A nanobody against the sporulation protein YqfC

The nanobody covered a patch of strands and adjoining loops on the sporulation protein YqfC from a Syntrophomonadaceae bacterium. Leucine, phenylalanine, valine and isoleucine gave this patch a hydrophobic character, while serine, threonine and several charged residues offered polar contacts. All structures here were computed, and the effect of each mutation on binding was judged by a model, with nothing measured at the bench.

The target sequence, possibly one domain of the protein: MKGRDPKDKVQQTLTRLLEMPPDLTLDLPKLTLIGNIQLIVENHRGLIEFGPNRTIINSSRWPIILNGRNLMVRSIRTDELTIEGVIDSITFGD

The starting nanobody: DVQLVESGGGLVQPGGSLRLSCAASESDFSKHLMAWYRQGPGEQRELVAVIYSDGSTAYADSVKGRFTISRDNAKNMVYLLMSNLRPEDTAVYYCNRDDRDPWGQGTQVTVSS

In silico complex, binder last:
């Protein structure tokens, strides 16, 4: 009966997901860029800072740092946020 | 159905203060993040402040230190205390739950020059 528990199958499936996009298995944020004018961040841990030249988004791993011009947070939801403006750089800080 | 009613806006001189209120008619209010957005003339709506279900907050740089968002989960209320108001704060202010429908009518804040 060992190794056939439904929890063991879920654990084994999660282990194999390490070979797939990391946002599904490592609690990572998912960033979707549309050109340099819109960023959608899923699985975020909230906003740290947001202004027209700099926006910092928390995540489970590291802050996501945007620098740009005319940045604004268009919307924020529990699972997703949207930033619009001219994005000059995205940095993953420590 | 959820309804959101903003109030407390008005005409104020630069340097003045206002307290905006948002009444929500929702039974699970405490489980949602709540936010204040604003839309100035000819501008797109932008986030001003957010308060999470755990009570933590974040503010746009343009209002940090001047605006305070708070919530009263027992009364299903969200507030925005605005101080040291500037002409650029002129906008229609909306509260919203988790960026979802419905949106309220908003409350106009006008800061005279």
């Amino acid at each position: 009966m060992k190794g056939r528990d439904p929890k063991d199958k879920v654990q084994q499936t999660l282990t194999r997901l390490l070979e797939m996009p990391p946002d599904l298995t490592l609690d990572l944020p998912k960033l979707t860029l549309i050109g340099n004018i819109q960023l959608i961040v899923e699985n975020h841990r909230g906003l740290i800072e947001f202004g027209p030249n700099r926006t910092i988004i928390n995540s489970s791993r590291w802050p996501i740092i945007l620098n740009g011009r005319n940045l604004m947070v268009r919307s924020i939801r529990t699972d997703e946020l949207t930033i619009e403006g001219v994005i000059d750089s995205i940095t993953f800080g420590d | 159905d959820v309804q959101l009613v903003e109030s407390g806006g008005g005409l104020v001189q630069p340097g003045g203060s206002l307290r905006l209120s948002c009444a929500a008619s929702e039974s699970d209010f405490s489980k949602h993040l709540m936010a204040w957005y604003r839309q100035g003339p000819g501008e797109q709506r932008e986030l001003v402040a957010v308060i999470y279900s755990d009570g933590s907050t974040a503010y746009a740089d343009s209002v940090k230190g001047r605006f305070t968002i708070s919530r009263d989960n027992a009364k299903n209320m969200v507030y925005l205390l605005m101080s040291n108001l500037r002409p650029e704060d002129t906008a229609v202010y909306y509260c919203n739950r988790d960026d979802r429908d419905p949106w309220g009518q908003g409350t106009q804040v006008t800061v005279s020059s």

Residues are numbered sequentially along each chain, without an antibody numbering scheme. In the starting model, the binder's L33 in CDR1, L47 in the framework and Y52 in CDR2 gathered around target I76. Binder L47 and A60 rested against target F50, which shared a backbone hydrogen bond with binder D61. From CDR3, D98 hydrogen-bonded to target T78, D99 lay against target S75, and R100 sat near the like charge of target R77. Each variant was built from and compared with the parent sequence, meaning the best design up to that point.

The first variant, D99→T in CDR3, was expected to be a weaker binder. Threonine lay against target S75 just as aspartate had, but the hydrogen bond from binder Q44 to target R74 disappeared. The mutation also removed a negative charge near target R74 and R77, which may have contributed.

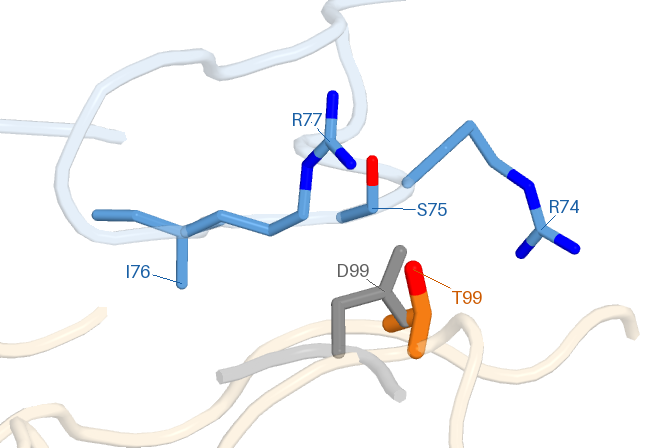
D99→T beside target R74, S75, I76 and R77, with the old side chain in gray, the new one in orange and target residues in blue. Only one of the repeated predictions is pictured each time, with dashes for its possible hydrogen bonds; the discussion ignores those that don't recur across predictions.

With Y52→M/T57→F in CDR2, computed binding went up. Y52 had touched target G46 and I76 and hydrogen-bonded to the backbone of target L47, whereas methionine kept only the G46 contact. F57 grazed target L47, where threonine had made no lasting contact. Elsewhere, binder Y37 lost its hydrogen bond to the target I76 backbone. These contacts did not readily explain the gain, and neither mutation could be credited alone. This variant became the parent sequence.

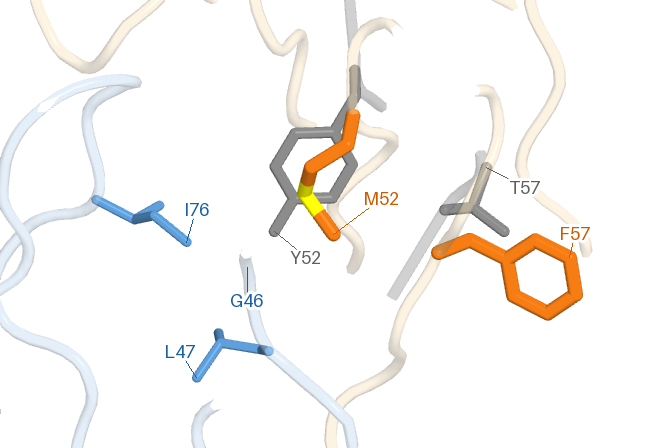
Y52→M/T57→F with target G46, L47 and I76.

L33→M in CDR1 sent computed binding down. Methionine met the same target residues as leucine, I76 and R77, although binder D98 no longer rested against target T78. A branched leucine may have filled this spot better than a longer, more flexible chain.

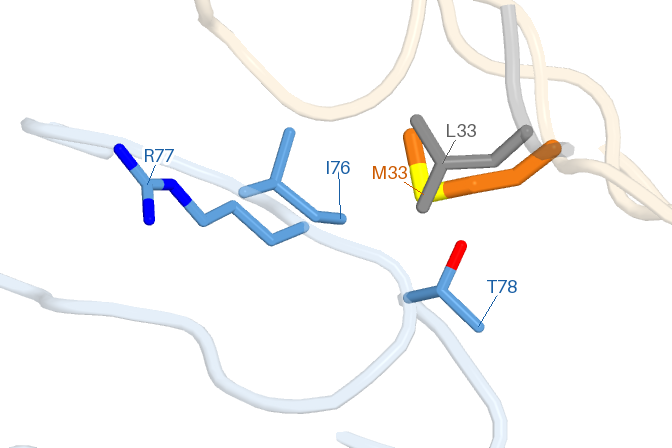
L33→M with target I76, R77 and T78.

The CDR3 variant D98→Y was expected to be a much weaker binder. Aspartate had sat against target R77 and T78, hydrogen-bonding to the side chain and backbone of T78. With tyrosine, the nanobody could not be placed reliably, so there were no new contacts to interpret. The bulky ring probably could not reproduce that polar fit.

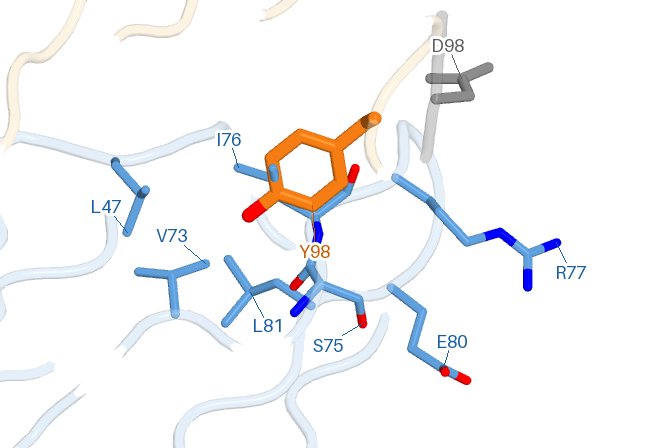
D98→Y laid onto the parent's pose, with target residues including S75, I76 and R77.

Computed binding held about level with F57→V in CDR2. Valine only brushed target L47, as phenylalanine had. Binder V50 gained contact with target I76 and binder D98 lost its packing against target T78, with little net effect. The parent sequence kept F57.

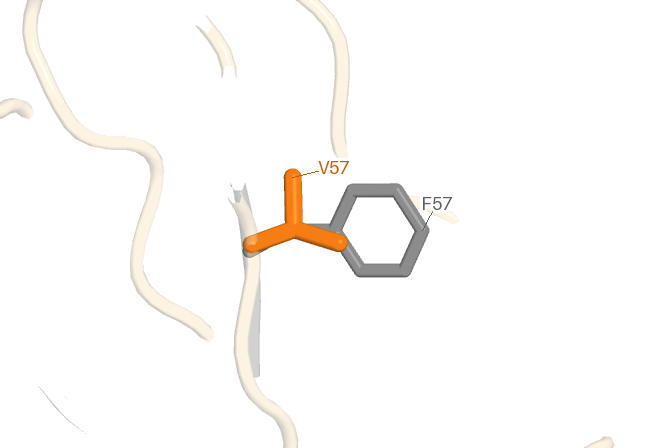
F57→V, with no target residue near enough to draw.

F57→M also left computed binding essentially unchanged. Methionine made the same glancing contact with target L47, which suggested that this peripheral position did not need an aromatic ring. The mutation was not carried forward.

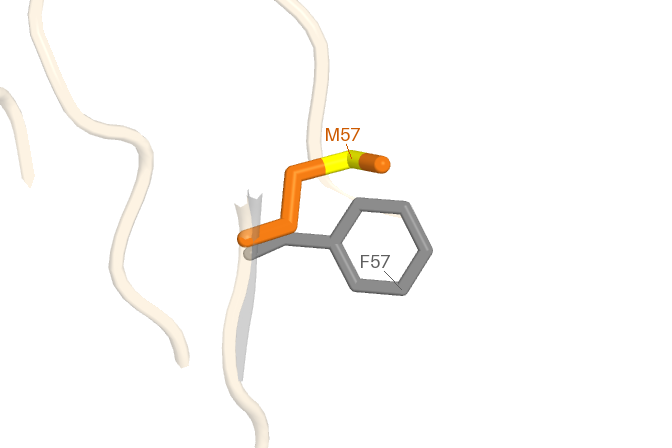
F57→M, with no target residue within drawing range.

Back in CDR3, D99→H drove computed binding far down. Aspartate had lain against target S75, while the histidine variant yielded no dependable arrangement of the complex. A larger, mostly neutral ring plausibly made a poor replacement for a small acid beside the target's R74 and R77.

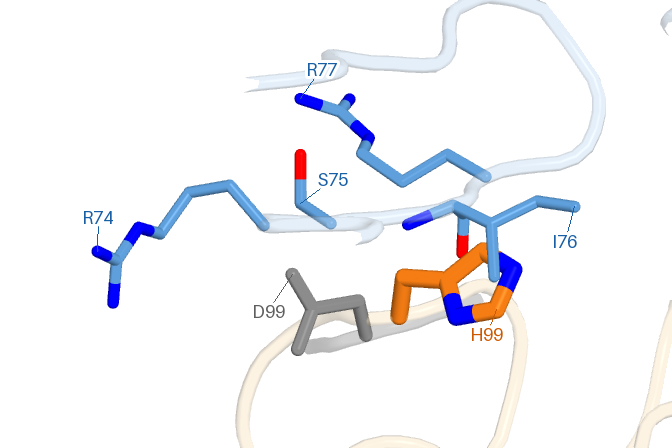
D99→H laid onto the parent's pose, with target R74, S75, I76 and R77.

D99→L was likewise expected to give a far weaker binder. Its position on the target was uncertain, leaving the fate of the S75 contact unknown. Leucine resembles aspartate in branching but has no polar group, so together with threonine and histidine it pointed to a role for the carboxylate.

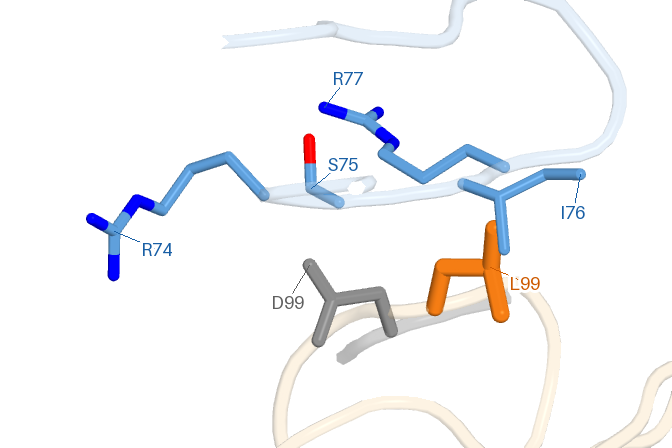
D99→L superimposed on the parent's pose, beside target R74, S75, I76 and R77.

Lengthening the neighbouring acid, D98→E, brought computed binding up. Glutamate preserved the hydrogen bonds and packing with target T78. In place of packing against target R77, it formed a backbone hydrogen bond with that residue, and binder D99 gained such a bond as well. The extra methylene may have let CDR3 settle more favorably while the carboxylate still reached T78. E98 joined M52 and F57 in the parent sequence.

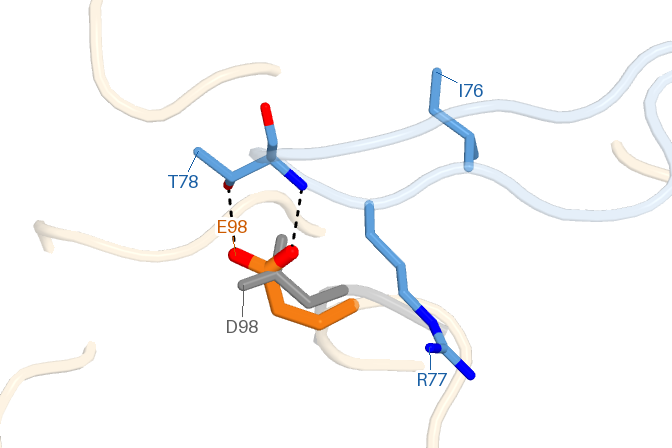
D98→E with target I76, R77 and T78.

For V50→H/Y59→F in CDR2, computed binding went down sharply. Binder V50 had touched target I76; histidine kept that contact, reached target G46 and L47, and hydrogen-bonded to the L47 backbone. Position 59 skimmed target F50 with either ring. Around target R77, binder E98 gained packing, but L33 lost contact and D99 lost its backbone hydrogen bond. Added contacts thus did not guarantee a better prediction. Histidine may have crowded its neighbours, although the two mutations were not separated.

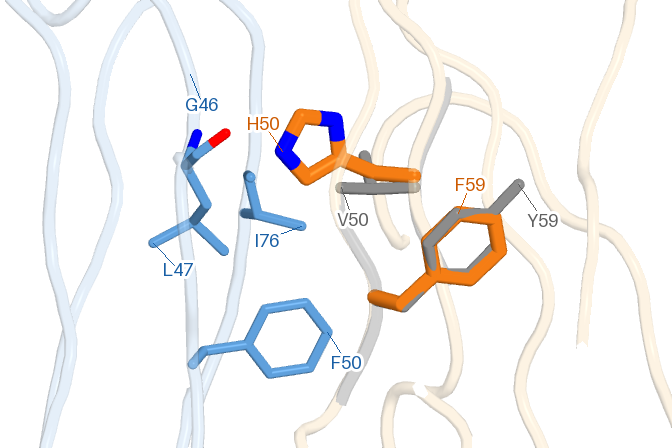
V50→H/Y59→F with target G46, L47, F50 and I76.

The single mutation V50→E was expected to make a much weaker binder. Valine had offered a small nonpolar surface to target I76, and with glutamate no trustworthy complex emerged. Burying a charge against isoleucine is costly, and this variant and the previous one were both consistent with a site suited to a compact hydrophobic residue.

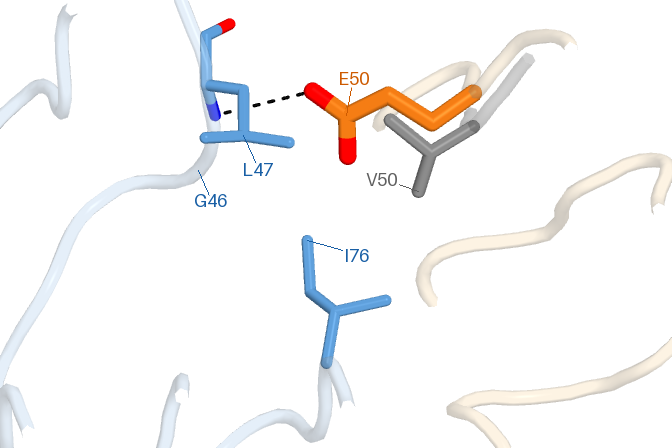
V50→E laid onto the parent's pose, with target G46, L47 and I76.

The CDR2 variant Y59→H was expected to be a stronger binder. Histidine, like tyrosine, made only marginal contact with target F50, so the contacts did not account for the improvement. H59 was carried into the parent sequence.

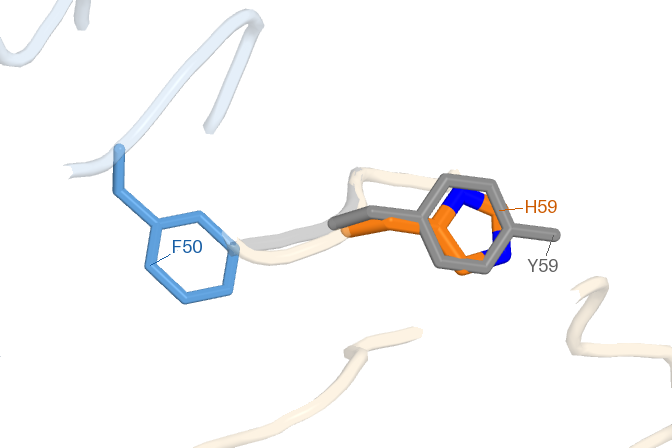
Y59→H beside target F50.

Computed binding went far down with L33→W in CDR1. Leucine had rested on target I76 and R77. Tryptophan kept I76 but gave up R77 and spread onto the target loop at H44, R45 and G46. The large indole probably did not fit the space that leucine had occupied, and its new contacts did not appear to compensate.

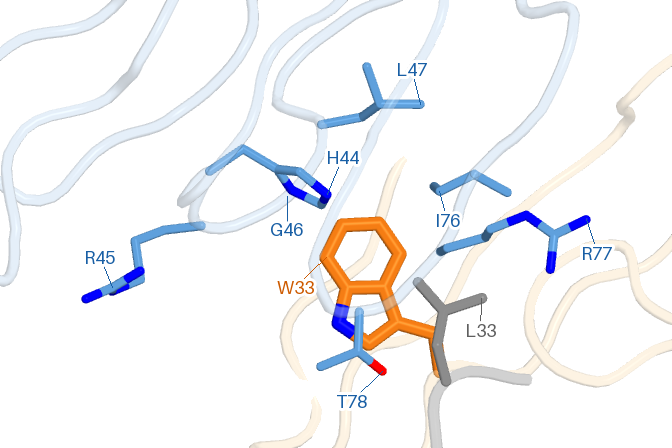
L33→W with target residues including H44, R45, G46, I76 and R77.

S56→H/E98→Y, spanning CDR2 and CDR3, was expected to produce a far weaker binder. The nanobody adopted a different pose, in which position 56 exchanged a faint contact with target R45 for packing against target F50. Y98 lay on target I48 and N58, without the hydrogen bonds that glutamate had made to target R77 and T78. The earlier D98→Y result made tyrosine the likelier cause, though H56 could have contributed.

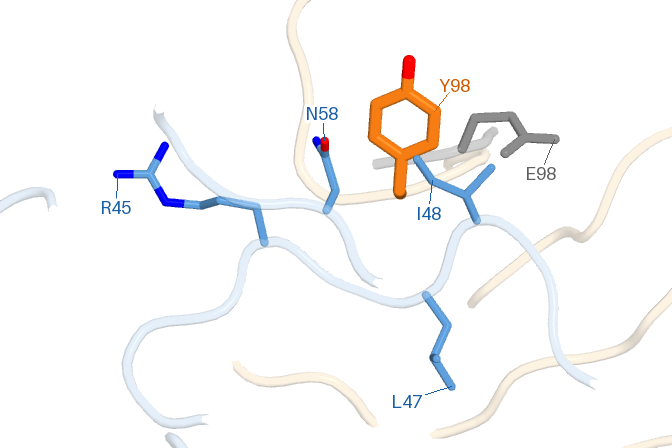
E98→Y with the old binder laid onto the new pose, showing target R45, L47, I48 and N58.

F57→Y made no appreciable difference to computed binding. With the added hydroxyl, the ring still only grazed target L47, in keeping with the tolerance seen for valine and methionine. F57 stayed in the parent sequence.

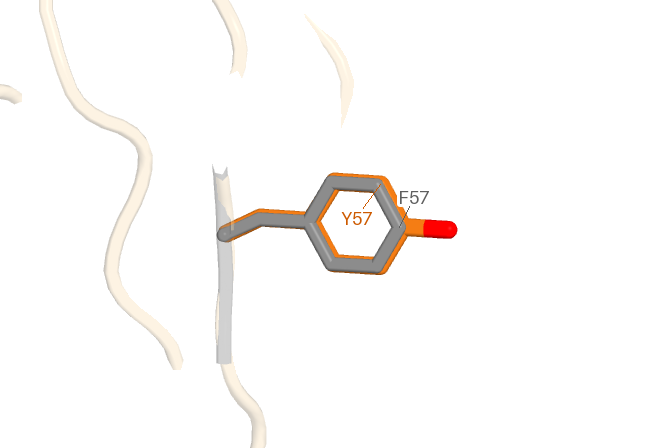
F57→Y, with no target residue close enough to appear.

With S56→D/R100→V, again in CDR2 and CDR3, computed binding went down steeply. D56 lost the light touch that serine had made on target R45. R100 had packed against target R77 despite their shared positive charge, whereas valine scarcely reached it. That packing may have been worth more than relief from repulsion, but the effect of V100 could not be separated from that of D56.

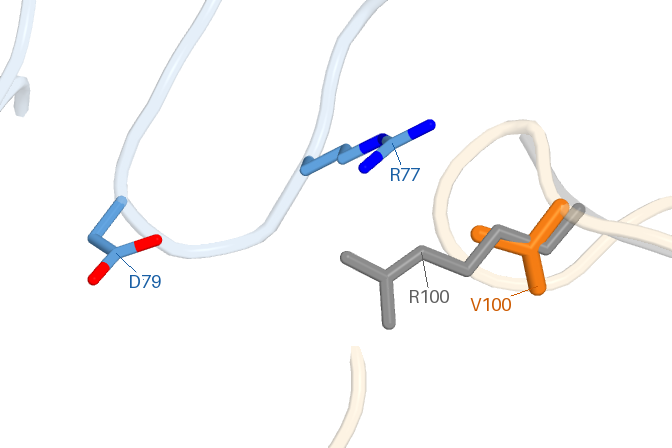
R100→V with target R77 and D79.

L33→M, now made in a parent sequence carrying H59 and E98, was expected to give a much weaker binder. Methionine again kept leucine's contacts with target I76 and R77, but this time binder V50 lost contact with I76. In both backgrounds a nearby contact suffered, suggesting that the shape at position 33 influenced how its neighbours sat.

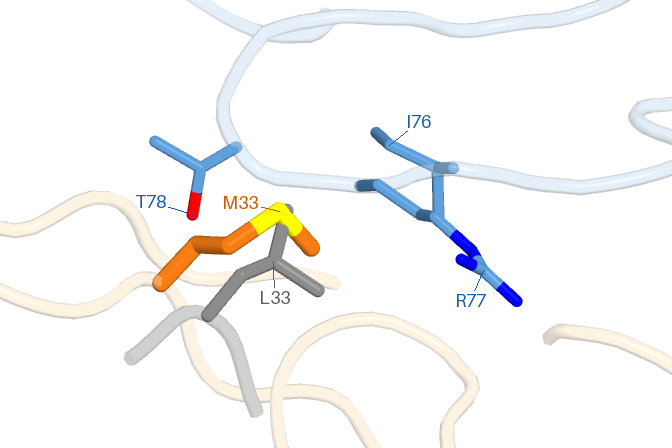
L33→M in the E98 background, with target I76, R77 and T78.

Computed binding also went down with L33→F. Phenylalanine retained target I76 and R77 and extended to target H44 and G46. The penalty was milder than with tryptophan, perhaps because the ring was smaller and still reached R77, but leucine's compact shape again seemed the better fit.

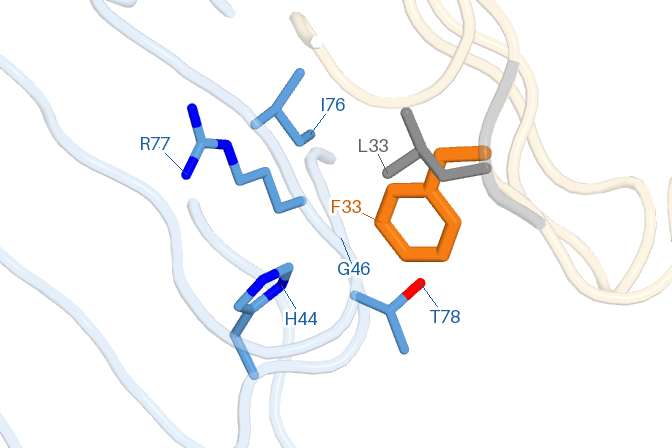
L33→F with target H44, G46, I76, R77 and T78.

The best design overall carried Y52→M/T57→F/Y59→H/D98→E. It was expected to be a much stronger binder than the starting nanobody, and its interface was predicted with confidence.

Its sequence: DVQLVESGGGLVQPGGSLRLSCAASESDFSKHLMAWYRQGPGEQRELVAVIMSDGSFAHADSVKGRFTISRDNAKNMVYLLMSNLRPEDTAVYYCNREDRDPWGQGTQVTVSS

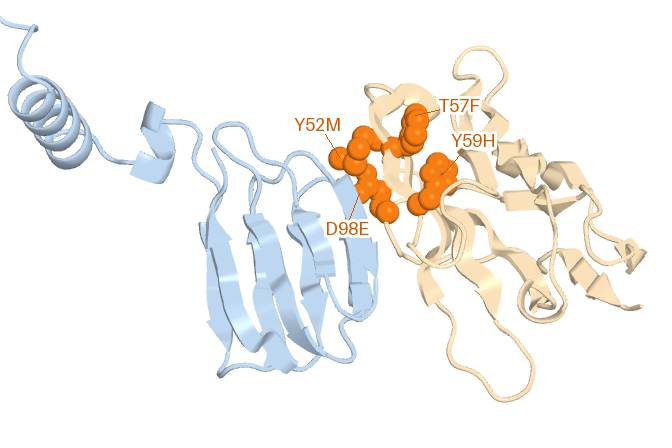
The whole final complex, with the target in pale blue, the binder in pale orange and side chains that differ from the start as orange spheres.

Taken together, the predictions favored a binder that covered the target's hydrophobic patch with modestly sized nonpolar side chains. Binder L33, L47 and V50 surrounded target I76, while binder L47, A58 and A60 covered target F50, next to the backbone hydrogen bond from binder D61. Of these, only positions 33 and 50 were varied, and the original leucine and valine fared best. Elsewhere in CDR2, the predictions favored histidine at 59 and M52 against target G46, the latter introduced only together with F57. Position 57 accepted phenylalanine, valine, methionine or tyrosine about equally.

Along the target's S75 to T78 stretch, the predictions favored acidic residues in CDR3: glutamate at 98 to hydrogen-bond with T78, and aspartate at 99 against S75. Keeping R100 against target R77 also looked prudent, though that evidence came from a paired mutation. The changes to avoid, by these predictions, were methionine or an aromatic ring at 33, glutamate and possibly histidine at 50, tyrosine at 98, and loss of the acid at 99.